# Nanobody mutations against an anti-sigma factor antagonist

Target, the anti-sigma factor antagonist from Mesoaciditogaceae: MEIRKNGNDSLAILKGELDAYQSIDFKKRMIEEAINATNKRILVDMTNLSYIDSAGLGALVSLLKRANEGSKEIRFFGMRNNVKKIFELTKLNMIFKIFDTYEEASA

Starting nanobody, numbered sequentially along its chain: QVQLQESGGGLVQPGGSLRLSCAASGSTISDQILGWYRQAPGKQREPVAISYPGGPTAYAEPVKGRFTISRDNAQNKVYLQMNSLKPEDTAVYYCWLFDLSTGKSSWGQGTQVTVSS

Structure prediction before any mutation:
């Protein structure tokens, strides 16, 4: 995972899988490098995320709660169809701001 | 095997309030996605309110501001507080659990809510 900063945005670039093993580091780094940053908006690039399991979903839900507590907006983009289906099944699409592209998410 | 049992349904006048309860057994609810769905006659079952681990909630637009989902992890129960009820809320209400560890859904048997004068 790479985190970049540009203006008022923190951009987190996910790769590979978000499972039980990766979720611990993901949460820690997102809190330290994005939630605790001065930037007001967090963009999460899911273009290269190939897999997410229930532990990964729990990590994203925990991140949303932390962002809301810190008055940060969080937006997601680039989800592959397999990840989109999991979000629809669990109804996370009802609470997450999801976009197709970086341009739409950053507008 | 997760089992869910709803209670608290009944007949209520428009503008009234009702609280639904769902008792879970066979699994603890603390790390699970829990929710309430409803099904009106001749319609498909639809989500009403969902509680995610760690506190986030989601509500269907027609119930937003009127319904509140909550959970009691110690008693292994989830609740739906329904205020300002309307005839359009008449339905069978189902408790739903999505097991994050297995990826499987479990459903209760349903409880009838009827909002009528």
């Amino acid at each position: 995972m790479e985190i970049r900063k540009n203006g008022n945005d923190s951009l987190a670039i996910l790769k590979g899988e978000l499972d039980a093993y990766q979720s611990i580091d993901f949460k820690k780094r997102m809190i330290e490098e994005a939630i605790n940053a001065t930037n007001k908006r967090i963009l999460v690039d899911m273009t290269n995320l190939s897999y997410i399991d229930s532990a990964g979903l729990g990590a994203l839900v925990s991140l949303l709660k932390r962002a809301n507590e810190g008055s940060k907006e969080i937006r997601f983009f680039g989800m592959r169809n397999n990840v989109k289906k999991i979000f629809e099944l669990t109804k996370l699409n009802m609470i997450f701001k999801i976009f197709d592209t970086y341009e739409e998410a950053s507008a | 095997q997760v089992q869910l049992q709803e209670s608290g349904g009944g007949l209520v006048q428009p503008g009234g309030s009702l609280r639904l309860s769902c008792a879970a057994s066979g699994s603890t609810i603390s790390d699970q996605i829990l929710g309430w769905y409803r099904q009106a006659p001749g319609k498909q079952r639809e989500p009403v309110a969902i509680s995610y681990p760690g506190g986030p909630t989601a509500y269907a637009e027609p119930v937003k501001g009127r319904f509140t989902i909550s959970r009691d992890n110690a008693q292994n129960k989830v609740y739906l507080q329904m205020n300002s009820l309307k005839p359009e809320d008449t339905a069978v209400y189902y408790c739903w659990l999505f097991d994050l560890s297995t990826g499987k859904s479990s459903w209760g048997q349903g409880t009838q809510v009827t909002v009528s004068s």

The structures and effects below were computed with a structural model and, though plausible, have not been checked by experiment.

## Pro56 to Leu and Gly103 to Met

Mutating Pro56 to Leu in CDR2 and Gly103 to Met in CDR3 raised predicted affinity far above that of the starting nanobody. Pro56 had rested on the target's Val61, whereas leucine reached Leu64, Lys65 and Ile95. Met103 met the target's Ile86, where glycine had made no lasting contact. The binder's Pro47 also gained target Met94, while its Leu100 eased away from target Leu57.

Both mutations put larger nonpolar side chains against nonpolar surface, a plausible source of the gain, though neither was tested alone. This variant became the template, the best design so far and the basis for further mutations.

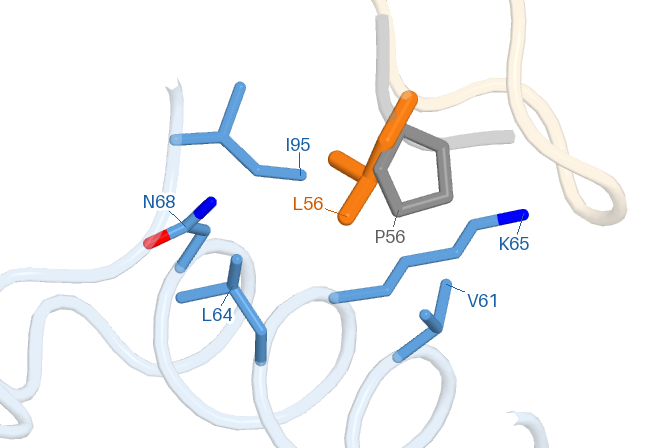
Pro56 to Leu near target Val61, Leu64, Lys65, Asn68 and Ile95, with the old side chain gray, the new one orange and target residues blue. Here and below, any dashes link polar atoms that lie close in one sampled model; the text goes by what most predictions agree on, which may be fewer bonds.

## Ala58 to Ser and Leu100 to Thr

With Ala58 to Ser in CDR2 and Leu100 to Thr in CDR3, the nanobody was expected to be a much weaker binder, and both were dropped. Ala58 had sat against the target's Met94, but serine only grazed Met94 and Ile95. Thr100 settled on target Ser54, replacing leucine's faint contacts with Ser54, Leu57 and Thr90. The binder's Tyr52 lost its hydrogen bond to the target's Leu92 backbone. A hydroxyl may have suited the greasy Met94 patch poorly, but either mutation could have contributed.

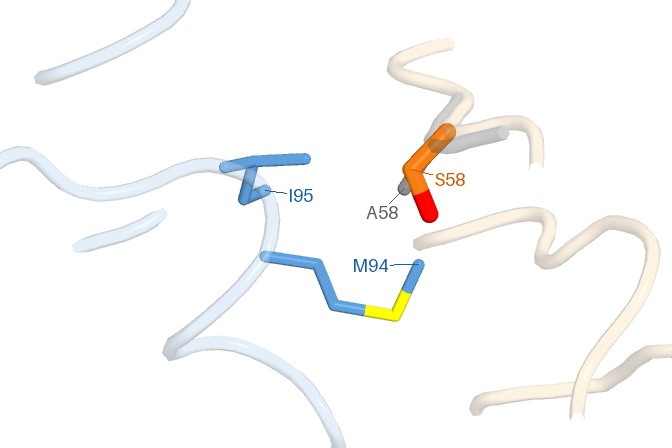
Ala58 to Ser beside target Met94 and Ile95.

## Ser101 to Glu

Ser101 to Glu, in CDR3, left predicted affinity about where it was. Neither side chain held a contact with the target, so the added negative charge had no evident partner. The template kept serine.

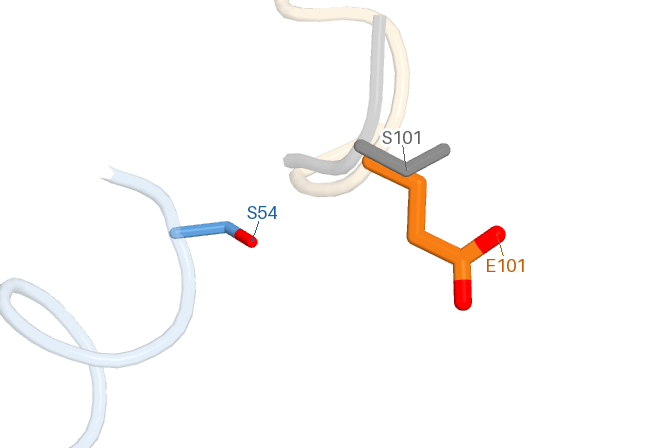
Ser101 to Glu, shown with target Ser54.

## Lys104 to Glu

The predicted effect of Lys104 to Glu was neutral. This CDR3 position stayed off the target with either residue, which probably explained why even a charge reversal mattered so little. Lysine remained.

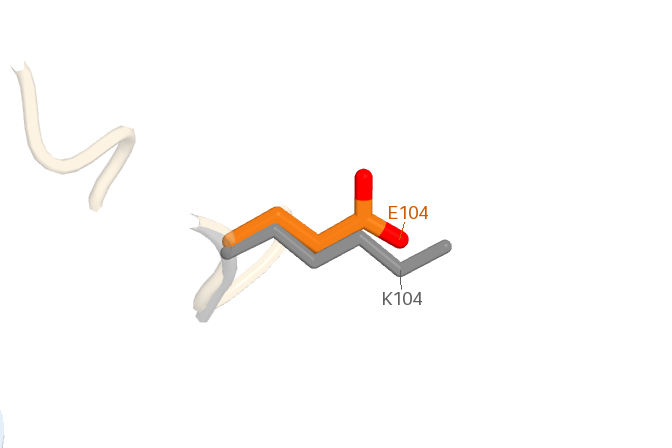
Lys104 to Glu, with no target residue near enough to draw.

## Leu100 to Pro

The variant carrying Leu100 to Pro was about as likely to bind as the template, by the model, and was not adopted. Proline lay against the target's Ser54, while leucine had only brushed Ser54, Leu57 and Thr90. Leucine thus seemed dispensable, which cast more suspicion on Ser58 in the earlier double mutation, although proline and threonine need not behave alike.

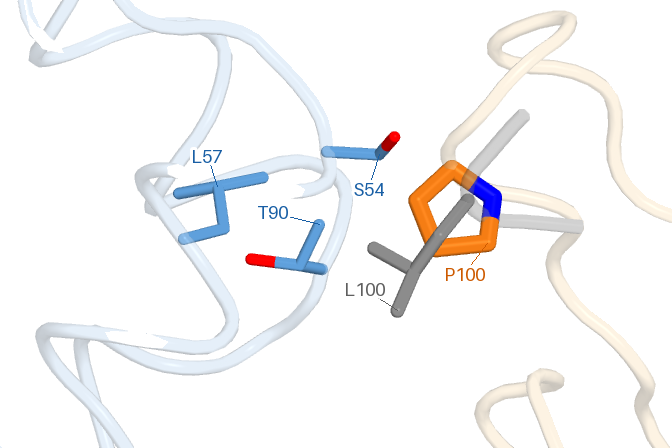
Leu100 to Pro near target Ser54, Leu57 and Thr90.

## Ile33 to Arg and Gly54 to Trp

Combining Ile33 to Arg in CDR1 with Gly54 to Trp in CDR2 produced no clear change in predicted affinity. Arginine touched the target's Thr90, as isoleucine had. Tryptophan kept glycine's backbone hydrogen bond to target Lys65 and spread over Leu57, Gly58, Val61 and Leu92. The binder's Tyr52 gained Thr90, Ala58 gained Ile95, and Leu56 traded Leu64 for Val61.

The broader contact brought no net benefit. One mutation might have offset the other, or both might have been neutral, and the template took neither.

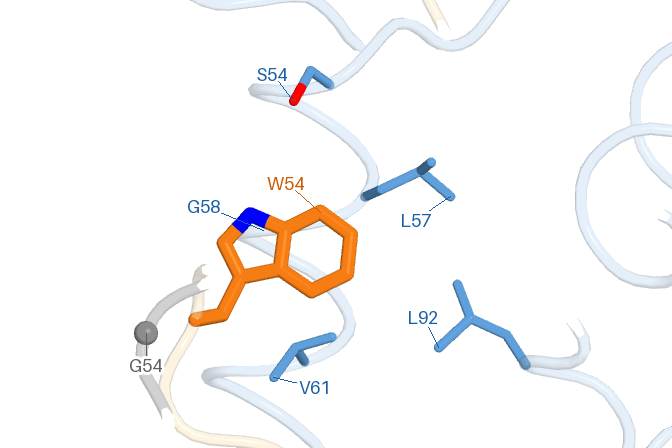
Gly54 to Trp among target Ser54, Leu57, Gly58, Val61 and Leu92, with the old binder superimposed on the new pose.

## Ile50 to Leu

Ile50 to Leu, in CDR2, lowered predicted affinity. Leucine preserved isoleucine's contact with the target's Lys91 and added Met94, but the binder's Tyr52 lost its hydrogen bond to the Leu92 backbone. Moving the side chain's branch point may have disturbed the local fit, though the contacts did not establish a cause. Isoleucine stayed.

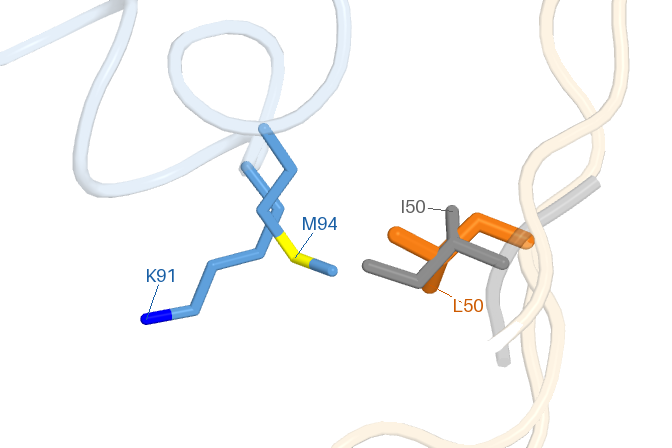
Ile50 to Leu beside target Lys91 and Met94.

## Pro53 to Met

Changing Pro53 to Met in CDR2 made the nanobody more likely to bind, by the model. Proline had scarcely reached the target's Val61, while the longer, flexible methionine lay against it. The binder's Tyr52 gained side-chain contact with target Lys91 but gave up hydrogen bonds to the backbones of Thr90 and Leu92.

Better nonpolar cover of Val61 probably drove the gain. The result also suggested that losing the Leu92 bond could not by itself explain the earlier setbacks. Met53 joined the template.

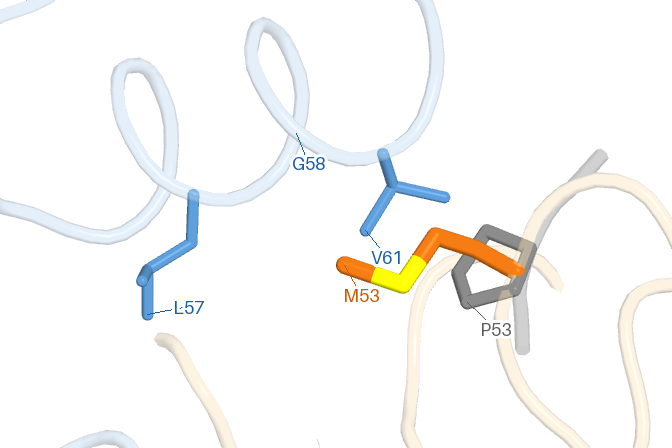
Pro53 to Met near target Leu57, Gly58 and Val61.

## Gly54 to Leu

The predicted effect of Gly54 to Leu was positive, and this variant became the template. The backbone hydrogen bond to the target's Lys65 survived, and the new side chain covered Val61 and Ser62 on the same helix. Leucine apparently filled space that glycine had left empty. Tryptophan had contacted a different set of residues, without Ser62, but it had come with Arg33 and on an earlier template.

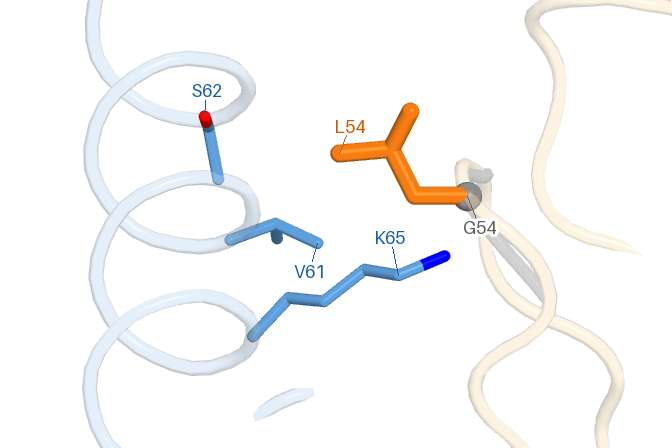
Gly54 to Leu against target Val61, Ser62 and Lys65.

## Tyr52 to Lys and Tyr59 to Asn

Predicted affinity fell sharply when Tyr52 to Lys and Tyr59 to Asn were introduced together in CDR2. Tyr52 had hydrogen-bonded to the target's Lys91 backbone and nestled against Lys91, Leu92 and Ile95, while Tyr59 had merely skimmed Met94. The model could not place the variant reliably, so its new contacts were unknown.

Replacing a well-embedded aromatic ring with a positive charge, beside a target lysine and nonpolar residues, was the likelier cause, though it was not isolated. Both tyrosines were retained.

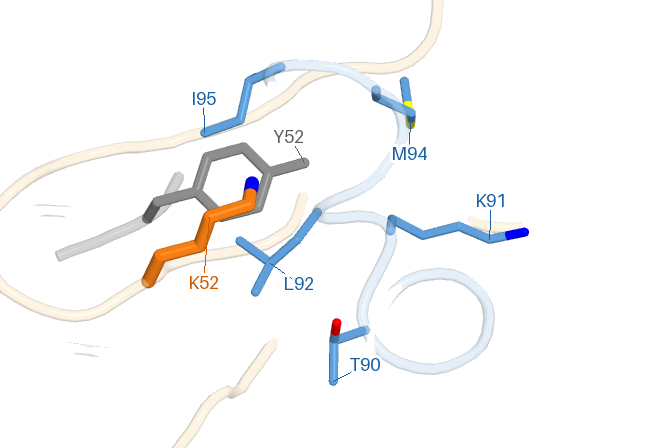
Tyr52 to Lys, shown with target Thr90, Lys91, Leu92, Met94 and Ile95.

## Asp31 to Gly and Ile33 to Thr

The CDR1 variant with Asp31 to Gly and Ile33 to Thr was expected to be a weaker binder and was set aside. Position 31 had no persistent contact before or after. Ile33 had leaned on the target's Thr90 and Leu92, whereas the smaller, more polar threonine only just reached Thr90. Lost nonpolar contact offered a reasonable explanation, but glycine could also have loosened the loop.

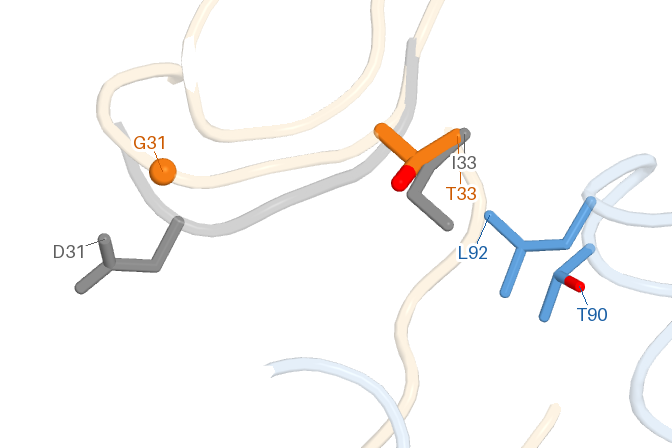
Ile33 to Thr and Asp31 to Gly, with target Thr90 and Leu92.

## Ser101 to Glu with Met53 and Leu54 present

On the updated template, Ser101 to Glu again had a neutral predicted effect. The position remained outside the interface with either side chain, and serine was kept.

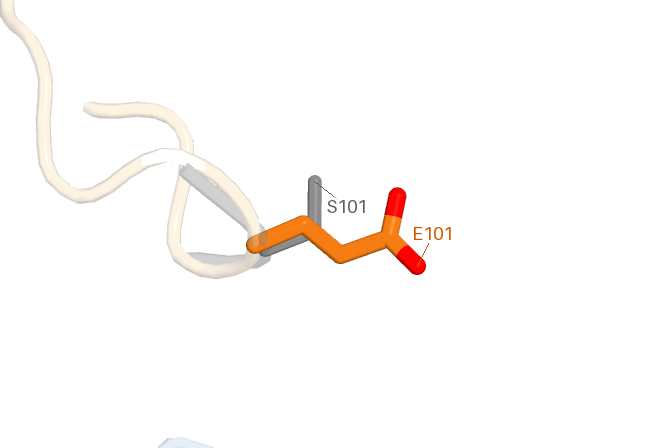
Ser101 to Glu, with no target residue within drawing range.

## Thr102 to Arg

Thr102 to Arg, in CDR3, made the nanobody neither more nor less likely to bind, by the model. Despite its length and charge, arginine found no stable partner on the target, and threonine had had none either. The template was unchanged.

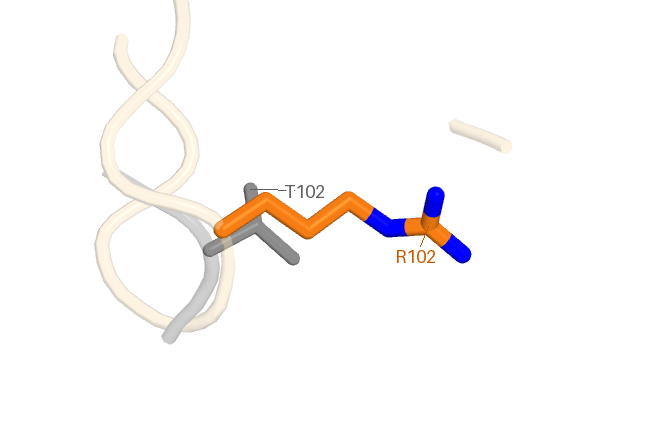
Thr102 to Arg, with no target residue close enough to show.

## Leu54 to Gln

Predicted affinity held about level with Leu54 to Gln. Glutamine preserved the contacts with target Val61 and Ser62 and the backbone hydrogen bond to Lys65, and it added a hydrogen bond to the Gly58 backbone. The binder's Met53 gained Leu57, and Leu56 gained Val61. A polar tip therefore seemed acceptable on a side chain of sufficient reach, but with no clear advantage, leucine stayed.

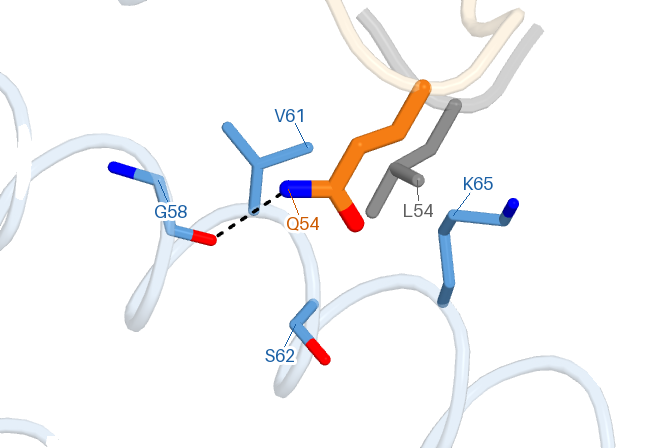
Leu54 to Gln beside target Gly58, Val61, Ser62 and Lys65.

## Met53 to Gly

Met53 to Gly had a negative predicted effect. Glycine lost methionine's contact with the target's Val61, and the neighboring Leu54 also left Val61, shifting onto Lys65. This supported the inference that covering Val61 was methionine's contribution, although a more flexible loop may have added to the cost. Met53 was retained.

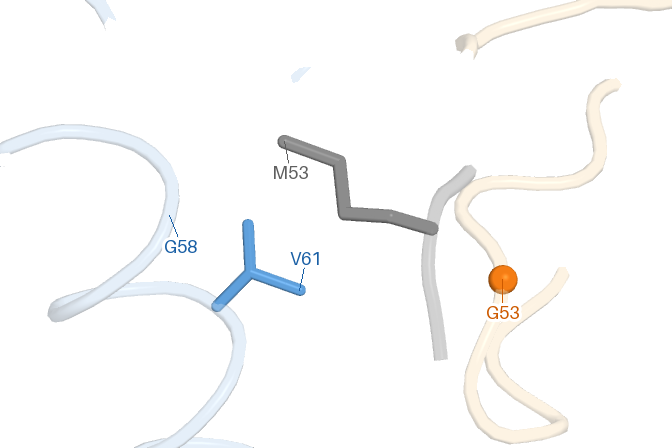
Met53 to Gly near target Gly58 and Val61.

## Phe98 to Tyr

With Phe98 to Tyr in CDR3, the nanobody was expected to bind about as strongly as the template. Both rings lay against the target's Leu89 and Thr90, and the added hydroxyl made no new interaction with the target. Phenylalanine remained.

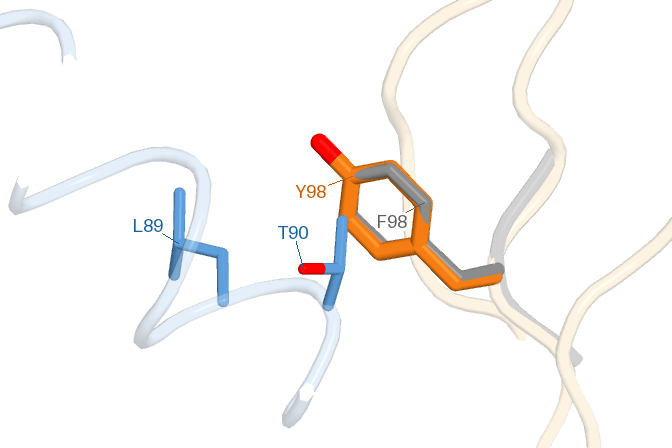
Phe98 to Tyr against target Leu89 and Thr90.

## Leu54 to Thr

Leu54 to Thr made the nanobody less likely to bind, by the model, and was not kept. Threonine maintained the Val61 contact and the backbone hydrogen bond to Lys65 but lost target Ser62. Since polar glutamine had been tolerated, threonine's short, branched shape was a likelier problem than its polarity.

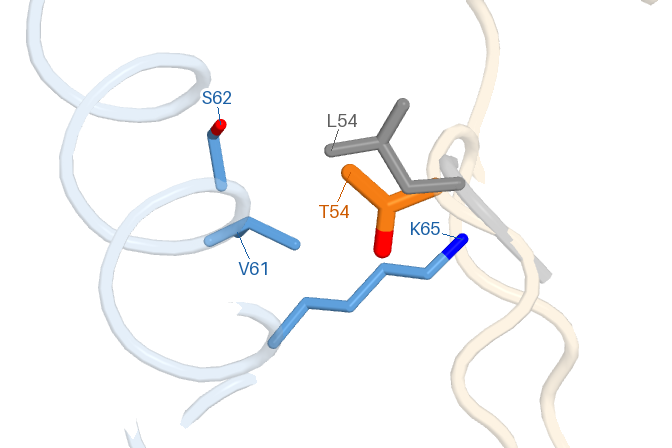
Leu54 to Thr near target Val61, Ser62 and Lys65.

## Ser30 to Arg and Ser101 to Glu

Pairing Ser30 to Arg in CDR1 with Ser101 to Glu in CDR3 left predicted affinity essentially unchanged. Neither position engaged the target before or after. The binder's Leu56 picked up target Val61 without evident benefit, and neither mutation was carried forward.

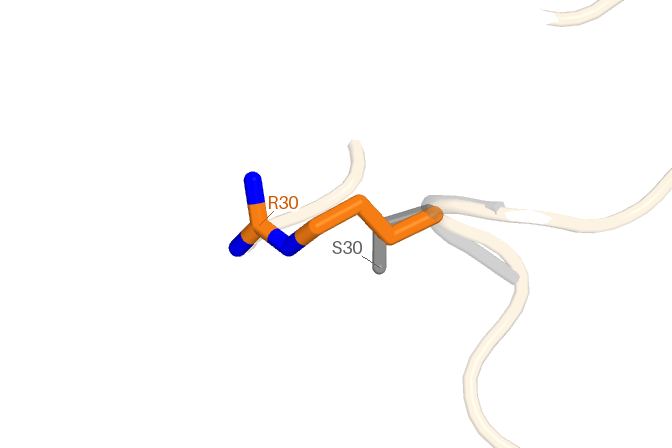
Ser30 to Arg, with no target residue near enough to appear.

## The final design and what the target favored

The best design overall carried Pro53 to Met, Gly54 to Leu, Pro56 to Leu and Gly103 to Met. It was expected to be a much stronger binder than the starting nanobody, and its interface was modelled with confidence.

Final nanobody: QVQLQESGGGLVQPGGSLRLSCAASGSTISDQILGWYRQAPGKQREPVAISYMLGLTAYAEPVKGRFTISRDNAQNKVYLQMNSLKPEDTAVYYCWLFDLSTMKSSWGQGTQVTVSS

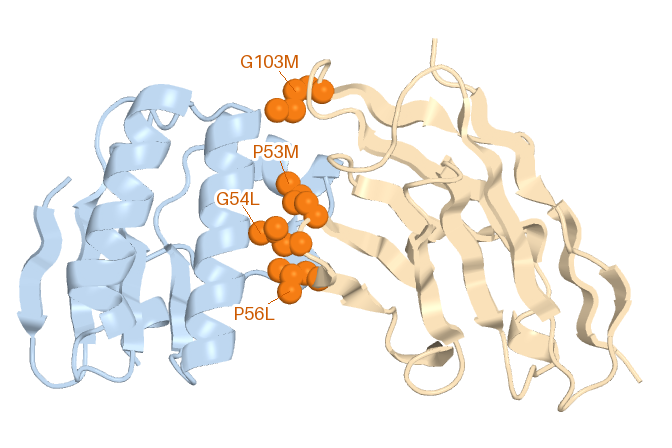
The whole final complex, with the target pale blue, the binder pale orange and side chains that differ from the start as orange spheres.

The predictions favored close, mostly nonpolar contact with the target's helices, led by CDR2. The binder's Met53 covered target Val61, and Leu56 met Leu64 and Ile95. Position 54 did best with leucine or glutamine, which reached both Val61 and Ser62 while the backbone bonded to Lys65. Met103 arrived with Leu56 but was not among the final contacts, so its value remained uncertain.

Around the target's Leu89 to Ile95, the predictions favored keeping aromatic Tyr52 against Lys91, Leu92 and Ile95, nonpolar Ile33 against Thr90 and Leu92, and small Ala58 against Met94. Either phenylalanine or tyrosine at 98 served for Leu89 and Thr90. Trp96 and the framework residues Tyr37 and Pro47 completed the interface but were never varied.

The model disfavored glycine at 53, threonine at 54 and leucine at 50. Lysine at 52, serine at 58 and threonine at 33 also looked best avoided, though each was tested only alongside another mutation. Charge changes at 30, 101, 102 and 104, away from the interface, brought no predicted benefit.